The nanobody covers a patch of the ATP synthase epsilon chain from Spirochaetota where several beta strands run into an exposed loop. The patch offers hydrophobic side chains to pack against and backbone groups available for hydrogen bonds, with charged residues scattered around them.

Target sequence: MKKIACTILTPERNLFDGEIAFAVVDAHNGEMGFLVDHAPLISELGVGEVRLSDGKSTEYFVVEGGIVEIRTNKMIILAEKASKKEELDKRELEIQLHELLELKEKEYKAFSLEWMQLVDQEHRLKARIKVAGR

Starting nanobody: EVQLVESGGGLVKPGGSLRLSCAASGFTSSNIAAFWFRQAPGKEREFVSAIGLTDSTYYADSVKGRFTISRDNAKNSLYLQMNSLRAEDTAVYYCVTQSQDEGKPKEYWGQGTLVTVSS

Here is the predicted structure of the unmutated complex.
Amino acid sequence: MKKIACTILTPERNLFDGEIAFAVVDAHNGEMGFLVDHAPLISELGVGEVRLSDGKSTEYFVVEGGIVEIRTNKMIILAEKASKKEELDKRELEIQLHELLELKEKEYKAFSLEWMQLVDQEHRLKARIKVAGR
Amino acid sequence: EVQLVESGGGLVKPGGSLRLSCAASGFTSSNIAAFWFRQAPGKEREFVSAIGLTDSTYYADSVKGRFTISRDNAKNSLYLQMNSLRAEDTAVYYCVTQSQDEGKPKEYWGQGTLVTVSS
């Protein structure tokens, strides 16, 4: 049965290298799905969950920016930052989110550069927490 | 040219059922896989279900056990049976195929069909 050869890379490491049957990634405008024999494609990734299935089990990752390329059943995700579900400590991330939300309330000046940086970090922490709870 | 037309959307009470259909035309032999996606008001598009060439099926966790994807190749049609509907299932549902059409990346999308789950 045909499979997709999938690799997830960050600047520091090879986070995944294996054969899969199905993938969902989180692009800027929402999720995209990939099955065997997907047409060639390159797309930018947002901050969100990546799900890789071999047909028996699913592996979960958080990817925080980057690109995805697929062609001829070879899929490469080049992530600016990424973690596997098992590397994430949900309790610690929840503490970090709580502390960030307190700071965001104190720095309440909507659309300031400082506020926007906190909103971006909030988005990243929420994505990490979601994947940690998978 | 590939065309996808969804139908079967409508208003249904929580706990009810709907069956969505997607009629496909213009497919070539390279068109082997299909998806359902949905987009609720104010939210980003999310994956719902997929069916591959060998009829392997995949589901988002939020719909497993309630939704069933199927395909009728003789009719070039894709279906989504939606049971035990919840308010959270309210969205425009899209059928999507992936294809190698003339060697270029092609995802073909239908226009969408609205499902509203409300008392």

The nanobody meets this surface with its three CDR loops and part of its framework. Residues are numbered sequentially along each chain, not by an antibody scheme. Every structure and outcome here is a computational prediction, and no binding was measured. Each mutant is built from, and compared with, the working design, meaning the best sequence so far.

## T54F in CDR2

T54F ranks worse than the starting design. The binder's Thr54 only grazes the target's Met1, whereas phenylalanine packs against it, and the binder's Glu44 gains a contact with target Gly30. These added contacts do not explain the decline.

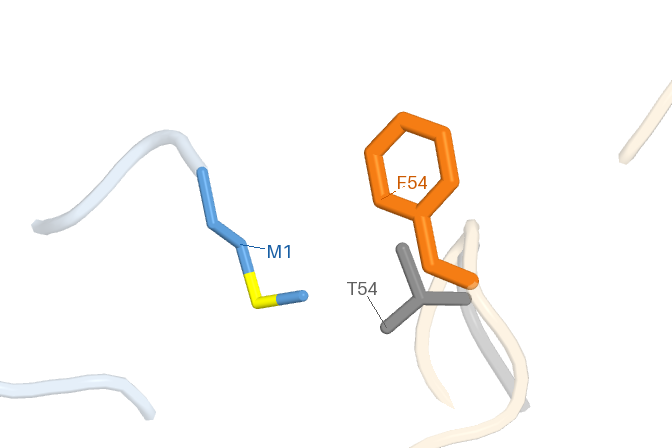
T54F beside target Met1, with the old side chain in gray, the new one in orange and the target in blue. In every panel, a dashed line is a polar contact in that particular model; the discussion ignores those that don't recur across predictions.

## S99R in CDR3

S99R is predicted to be severely damaging. The binder's Ser99 lightly touches target Ala39, but with arginine the complex has no reliable predicted arrangement. A long, charged side chain may be hard to accommodate here.

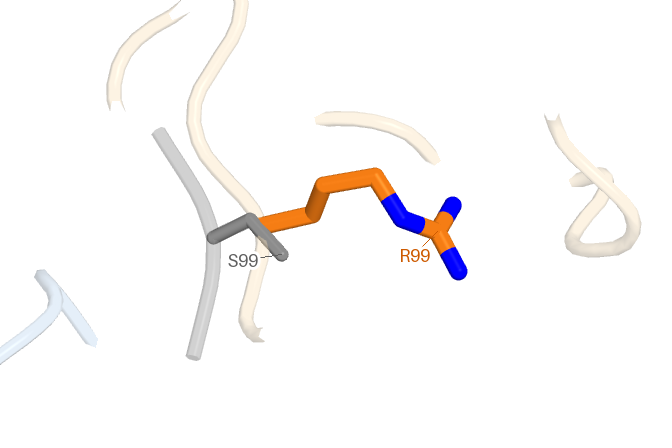
The S99R site, with no target residue near enough to be drawn.

## P105L in CDR3

P105L scores far below the working design. The binder's Pro105 rests on Ala39 and Pro40 of the target loop, and the leucine mutant cannot be placed with confidence. Proline restricts the backbone, so it may shape CDR3 as well as supply packing.

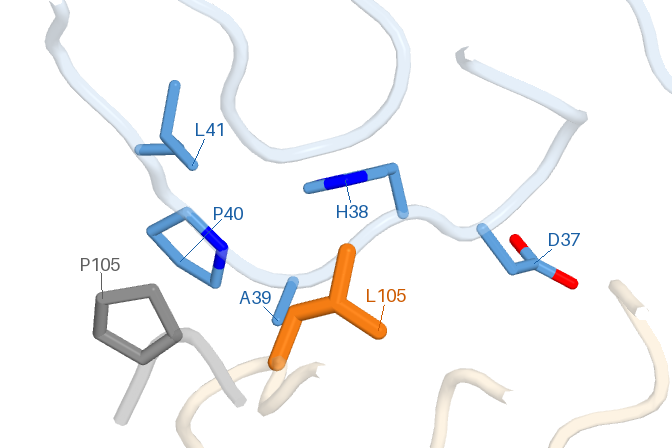
P105L laid onto the earlier design's pose, beside target residues Asp37 to Leu41.

## F35M in CDR1

F35M is predicted to be advantageous and is carried forward. The binder's Phe35 packs against target Phe22, Gly33 and Leu35, while methionine keeps only Gly33. The binder's Ala50 now reaches target Leu35, and its Gln98 loses a hydrogen bond to the backbone of target Val36. A flexible side chain may let the surfaces settle together better than a rigid ring does, though the contacts alone do not establish this.

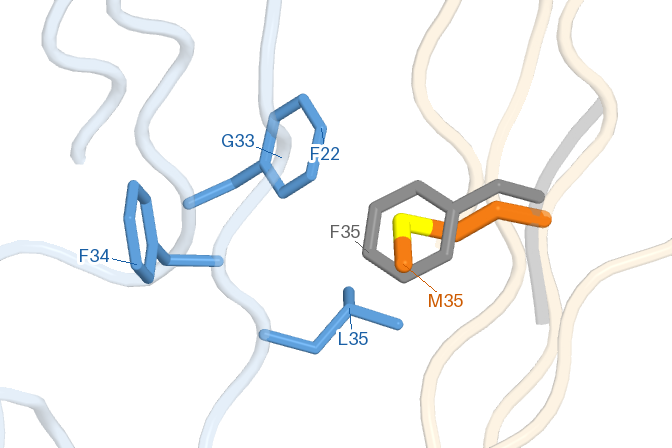
F35M with target Phe22, Gly33, Phe34 and Leu35.

## Y58W in CDR2

Y58W ranks far worse than the working design, which now includes Met35. Like the binder's Tyr58, tryptophan lies against target Phe22 and Leu35, and it adds packing on Ala21 and a hydrogen bond to Ser53. Nothing in these contacts accounts for so large a drop.

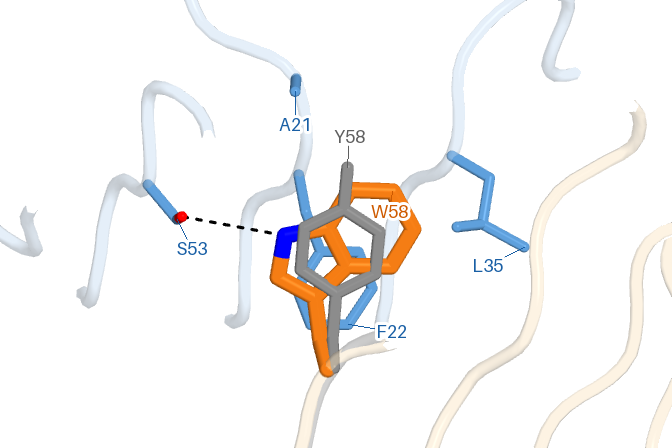
Y58W with target Ala21, Phe22, Leu35 and Ser53.

## Y58T in CDR2

Y58T underperforms by a wide margin in silico. No dependable binding mode emerges once the binder's tyrosine ring is removed from target Phe22 and Leu35. With both a larger and a smaller residue faring poorly, the site seems to suit tyrosine's particular shape.

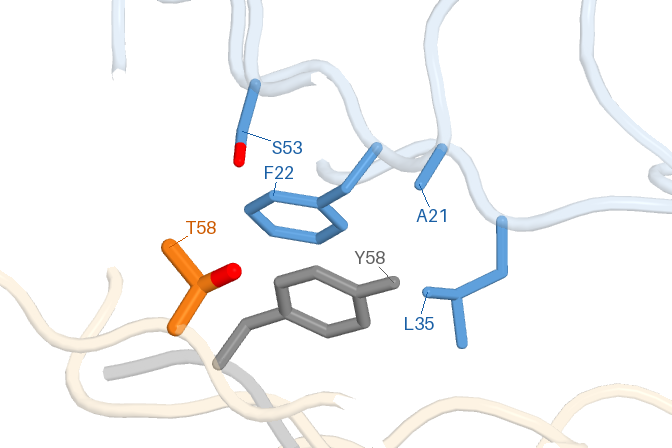
Y58T beside target Ala21, Phe22, Leu35 and Ser53.

## A50Y in CDR2

A50Y is predicted to be strongly damaging. Tyrosine touches target Phe22 and Leu35 just as alanine does, but its neighbors rearrange. The binder's Phe47 loses target Phe22 while Met35 gains it. The binder's Tyr58 leaves target Leu35 for target Thr58 and a hydrogen bond to target Tyr60, which loses its bond to binder Asp61. The added bulk probably crowds this hydrophobic cluster.

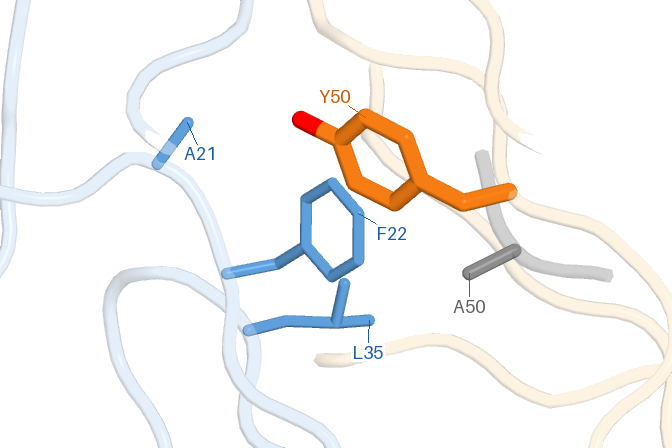
A50Y with target Ala21, Phe22 and Leu35.

## K106Y in CDR3

K106Y outperforms the working design in silico and is kept alongside F35M. The binder's Lys106 merely brushes target Ala39, whereas tyrosine packs against Met32, His38 and Leu41. The binder's Gln98 also regains its hydrogen bond to the backbone of target Val36. A broad aromatic ring plausibly covers this largely nonpolar surface better than a flexible, charged lysine.

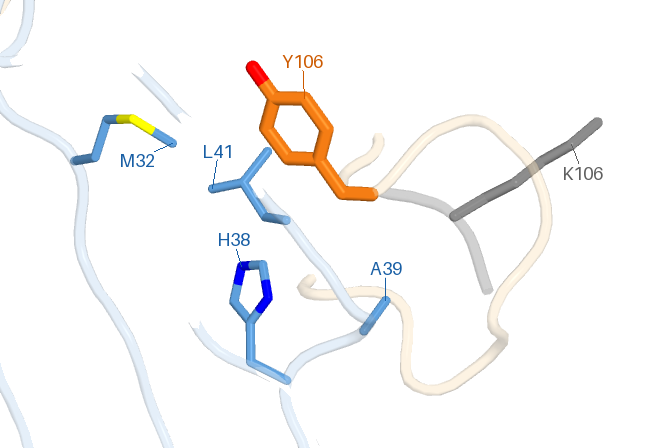
K106Y with target Met32, His38, Ala39 and Leu41.

## Q98L in CDR3

Q98L scores far below the updated working design. The binder's Gln98 hydrogen bonds to the backbone of target Leu35 and Val36 and packs against Leu35 and His38. Leucine is similar in size but has no polar group, and it keeps only a faint touch on Leu35. Although the binder's Tyr106 gains target Ala39, its Phe37 loses target Glu31 and Met32 and its Glu44 loses Gly30, suggesting that the disturbance spreads to the framework.

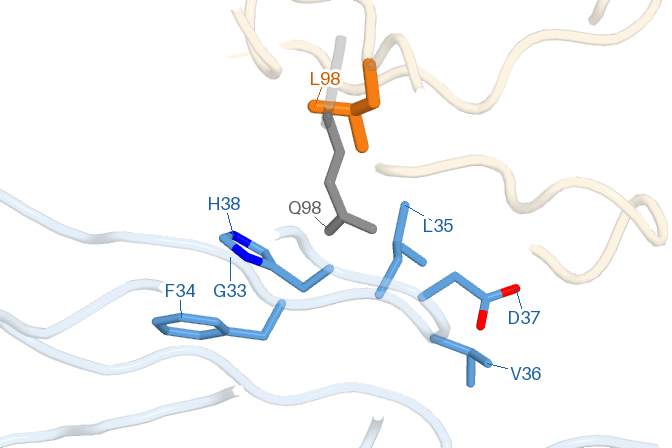
Q98L with target residues Gly33 to His38.

## Q100L in CDR3

Q100L ranks worse. Both glutamine and leucine at this binder position lean on target Asp37, so the contacts show no clear cause. A polar amide may simply be a better neighbor for an acidic side chain.

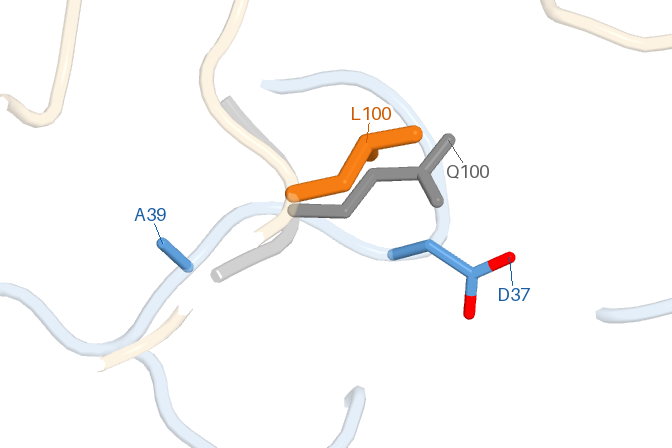
Q100L with target Asp37 and Ala39.

## E102I in CDR3

E102I underperforms in silico. The binder's Glu102 sits against target Pro40, and isoleucine does the same. The more hydrophobic side chain finds no new partner, and the unchanged contact leaves the decline unexplained.

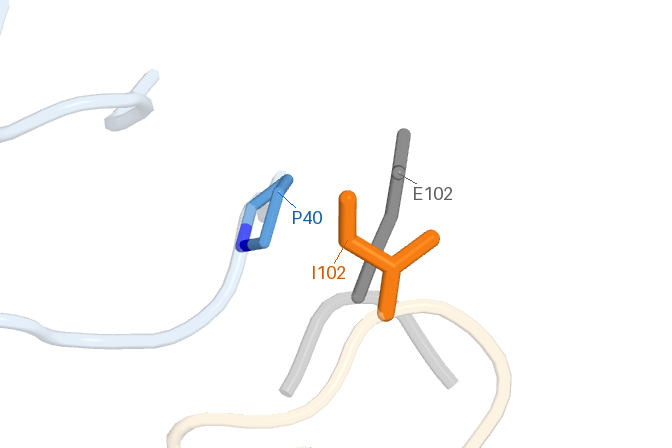
E102I beside target Pro40.

## Q98K in CDR3

Q98K is predicted to be highly damaging, and the nanobody's position on the target becomes uncertain. Lysine can donate hydrogen bonds, but it carries a charge and cannot accept them as glutamine can. That likely makes it a poor match for the backbone of target Leu35 and Val36.

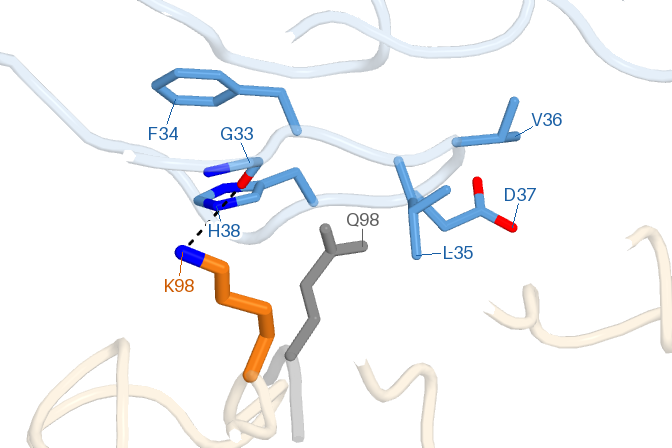
Q98K with target residues Gly33 to His38.

## Q98V in CDR3

Q98V ranks far worse. Valine still touches target His38 but gives up glutamine's hydrogen bonds and its packing on Leu35. The backbone hydrogen bond between binder Ser99 and target Ala39 also disappears, so the neighboring stretch of CDR3 may be shifting.

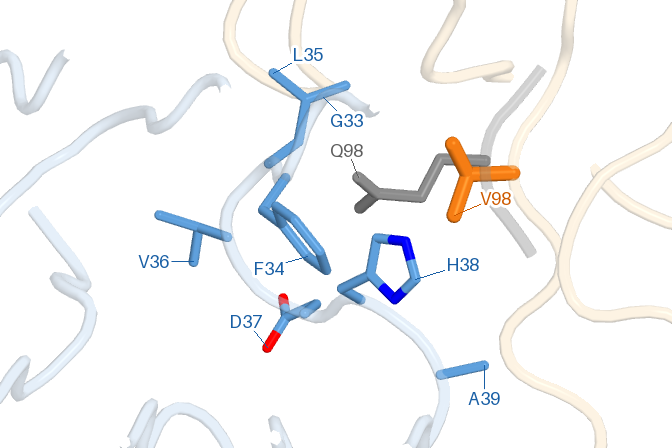
Q98V with target residues Gly33 to Ala39.

## Q98I in CDR3

Q98I scores far below the working design. Isoleucine retains only target His38, and the binder's Tyr106 loses target Met32. A little more hydrocarbon than valine apparently cannot make up for the missing amide.

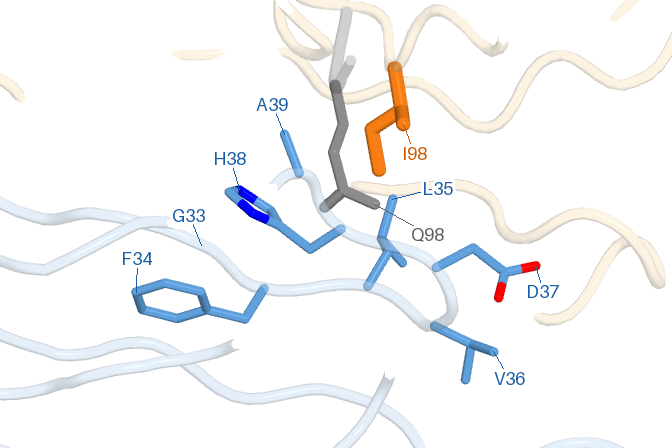
Q98I beside target residues Gly33 to Ala39.

## G52W in CDR2

G52W is predicted to be very damaging. The binder's Gly52 lies just within reach of target Leu35, and the tryptophan mutant yields no trustworthy placement. There may be no room for the large ring, or CDR2 may depend on glycine's backbone freedom.

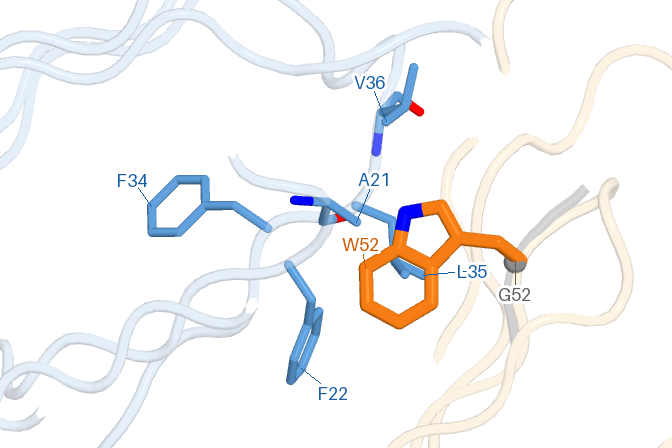
G52W laid onto the earlier design's pose, with target Ala21, Phe22 and Phe34 to Val36.

## S99N in CDR3

S99N is predicted to be tolerated, ranking about level with the working design, which keeps its serine. Both residues make the same backbone-to-backbone hydrogen bond with target Ala39. That bond needs no particular side chain, although the arginine result in the starting design suggests limits on size or charge.

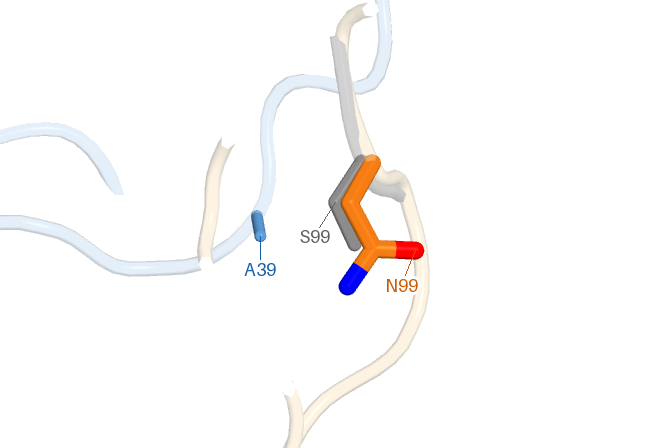
S99N beside target Ala39.

## Q98T in CDR3

Q98T ranks worse. Threonine keeps the contact with target His38 but makes no hydrogen bond to the loop backbone, probably because it is too short. The binder's Tyr106 also trades target Met32 and His38 for Ala39. The penalty is milder than for valine, which the contacts do not explain.

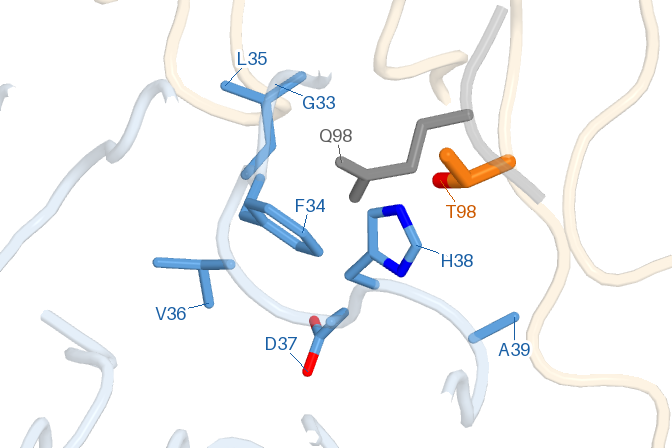
Q98T with target residues Gly33 to Ala39.

## Q98Y in CDR3

Q98Y underperforms heavily in silico. Tyrosine packs against target His38 and bonds to the backbone at Gly33 instead of Leu35 and Val36. The binder's Met35 gains target Leu35, but its Ser99, Gln100 and Tyr106 lose their links to target Ala39, Asp37 and Met32, respectively. The bulky ring seems to displace CDR3.

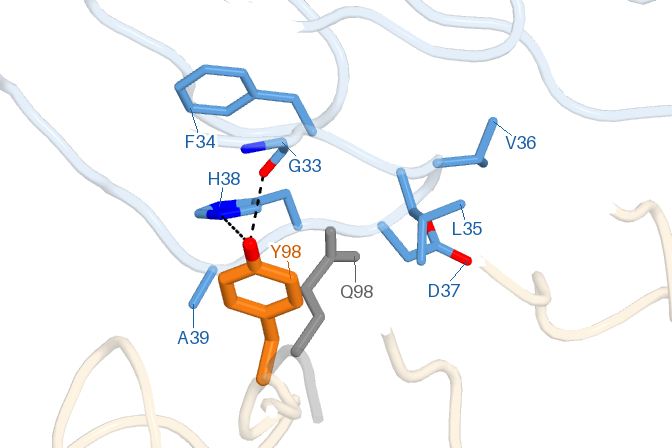
Q98Y beside target residues Gly33 to Ala39.

## The resulting design

The best design of the series is F35M+K106Y, which ranks far better than the start and has a confidently predicted interface.

Final nanobody: EVQLVESGGGLVKPGGSLRLSCAASGFTSSNIAAMWFRQAPGKEREFVSAIGLTDSTYYADSVKGRFTISRDNAKNSLYLQMNSLRAEDTAVYYCVTQSQDEGKPYEYWGQGTLVTVSS

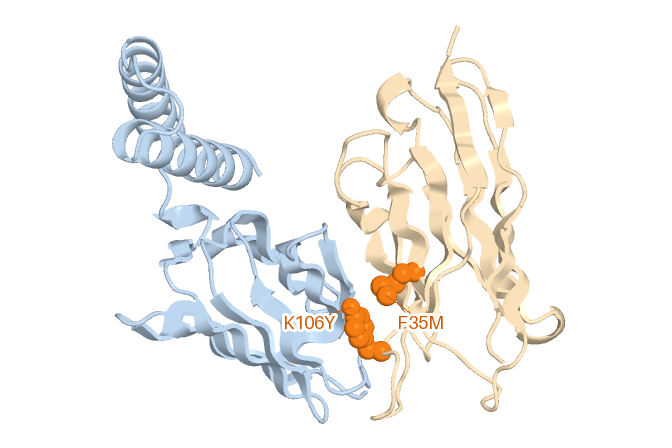
The whole final complex, with the target in pale blue, the binder in pale orange and the side chains changed by F35M+K106Y as orange spheres.

## What this target wants

Along the target's loop, the predictions favor precise polar contacts supported by packing. The binder's Gln98 is the clearest case: it reaches the backbone of target Leu35 and Val36, and every replacement tried ranks lower. Binder position 106 does better with tyrosine than lysine against target Met32, His38 and Leu41. Elsewhere in CDR3, proline is preferred at 105, and position 99 accepts a small polar residue, serine or asparagine.

Around target Phe22 and Leu35, the models favor fit over bulk, with the binder carrying tyrosine at 58, methionine at 35 and small residues at 50 and 52. The framework also contributes, though no mutant tests it. Its Phe37 and Phe47 pack on the target's strands, Arg45 bonds to the backbone of target Asn29 and Glu31, and Asp61 forms a salt bridge with target Arg134.

The predictions argue against large rings at binder positions 50 and 52, arginine at 99, and the hydrophobic swaps tried at 54, 100 and 102. Extra contacts alone are a poor guide on this surface, where the favored side chains are those that suit the available space and keep CDR3 bonded to the target's backbone.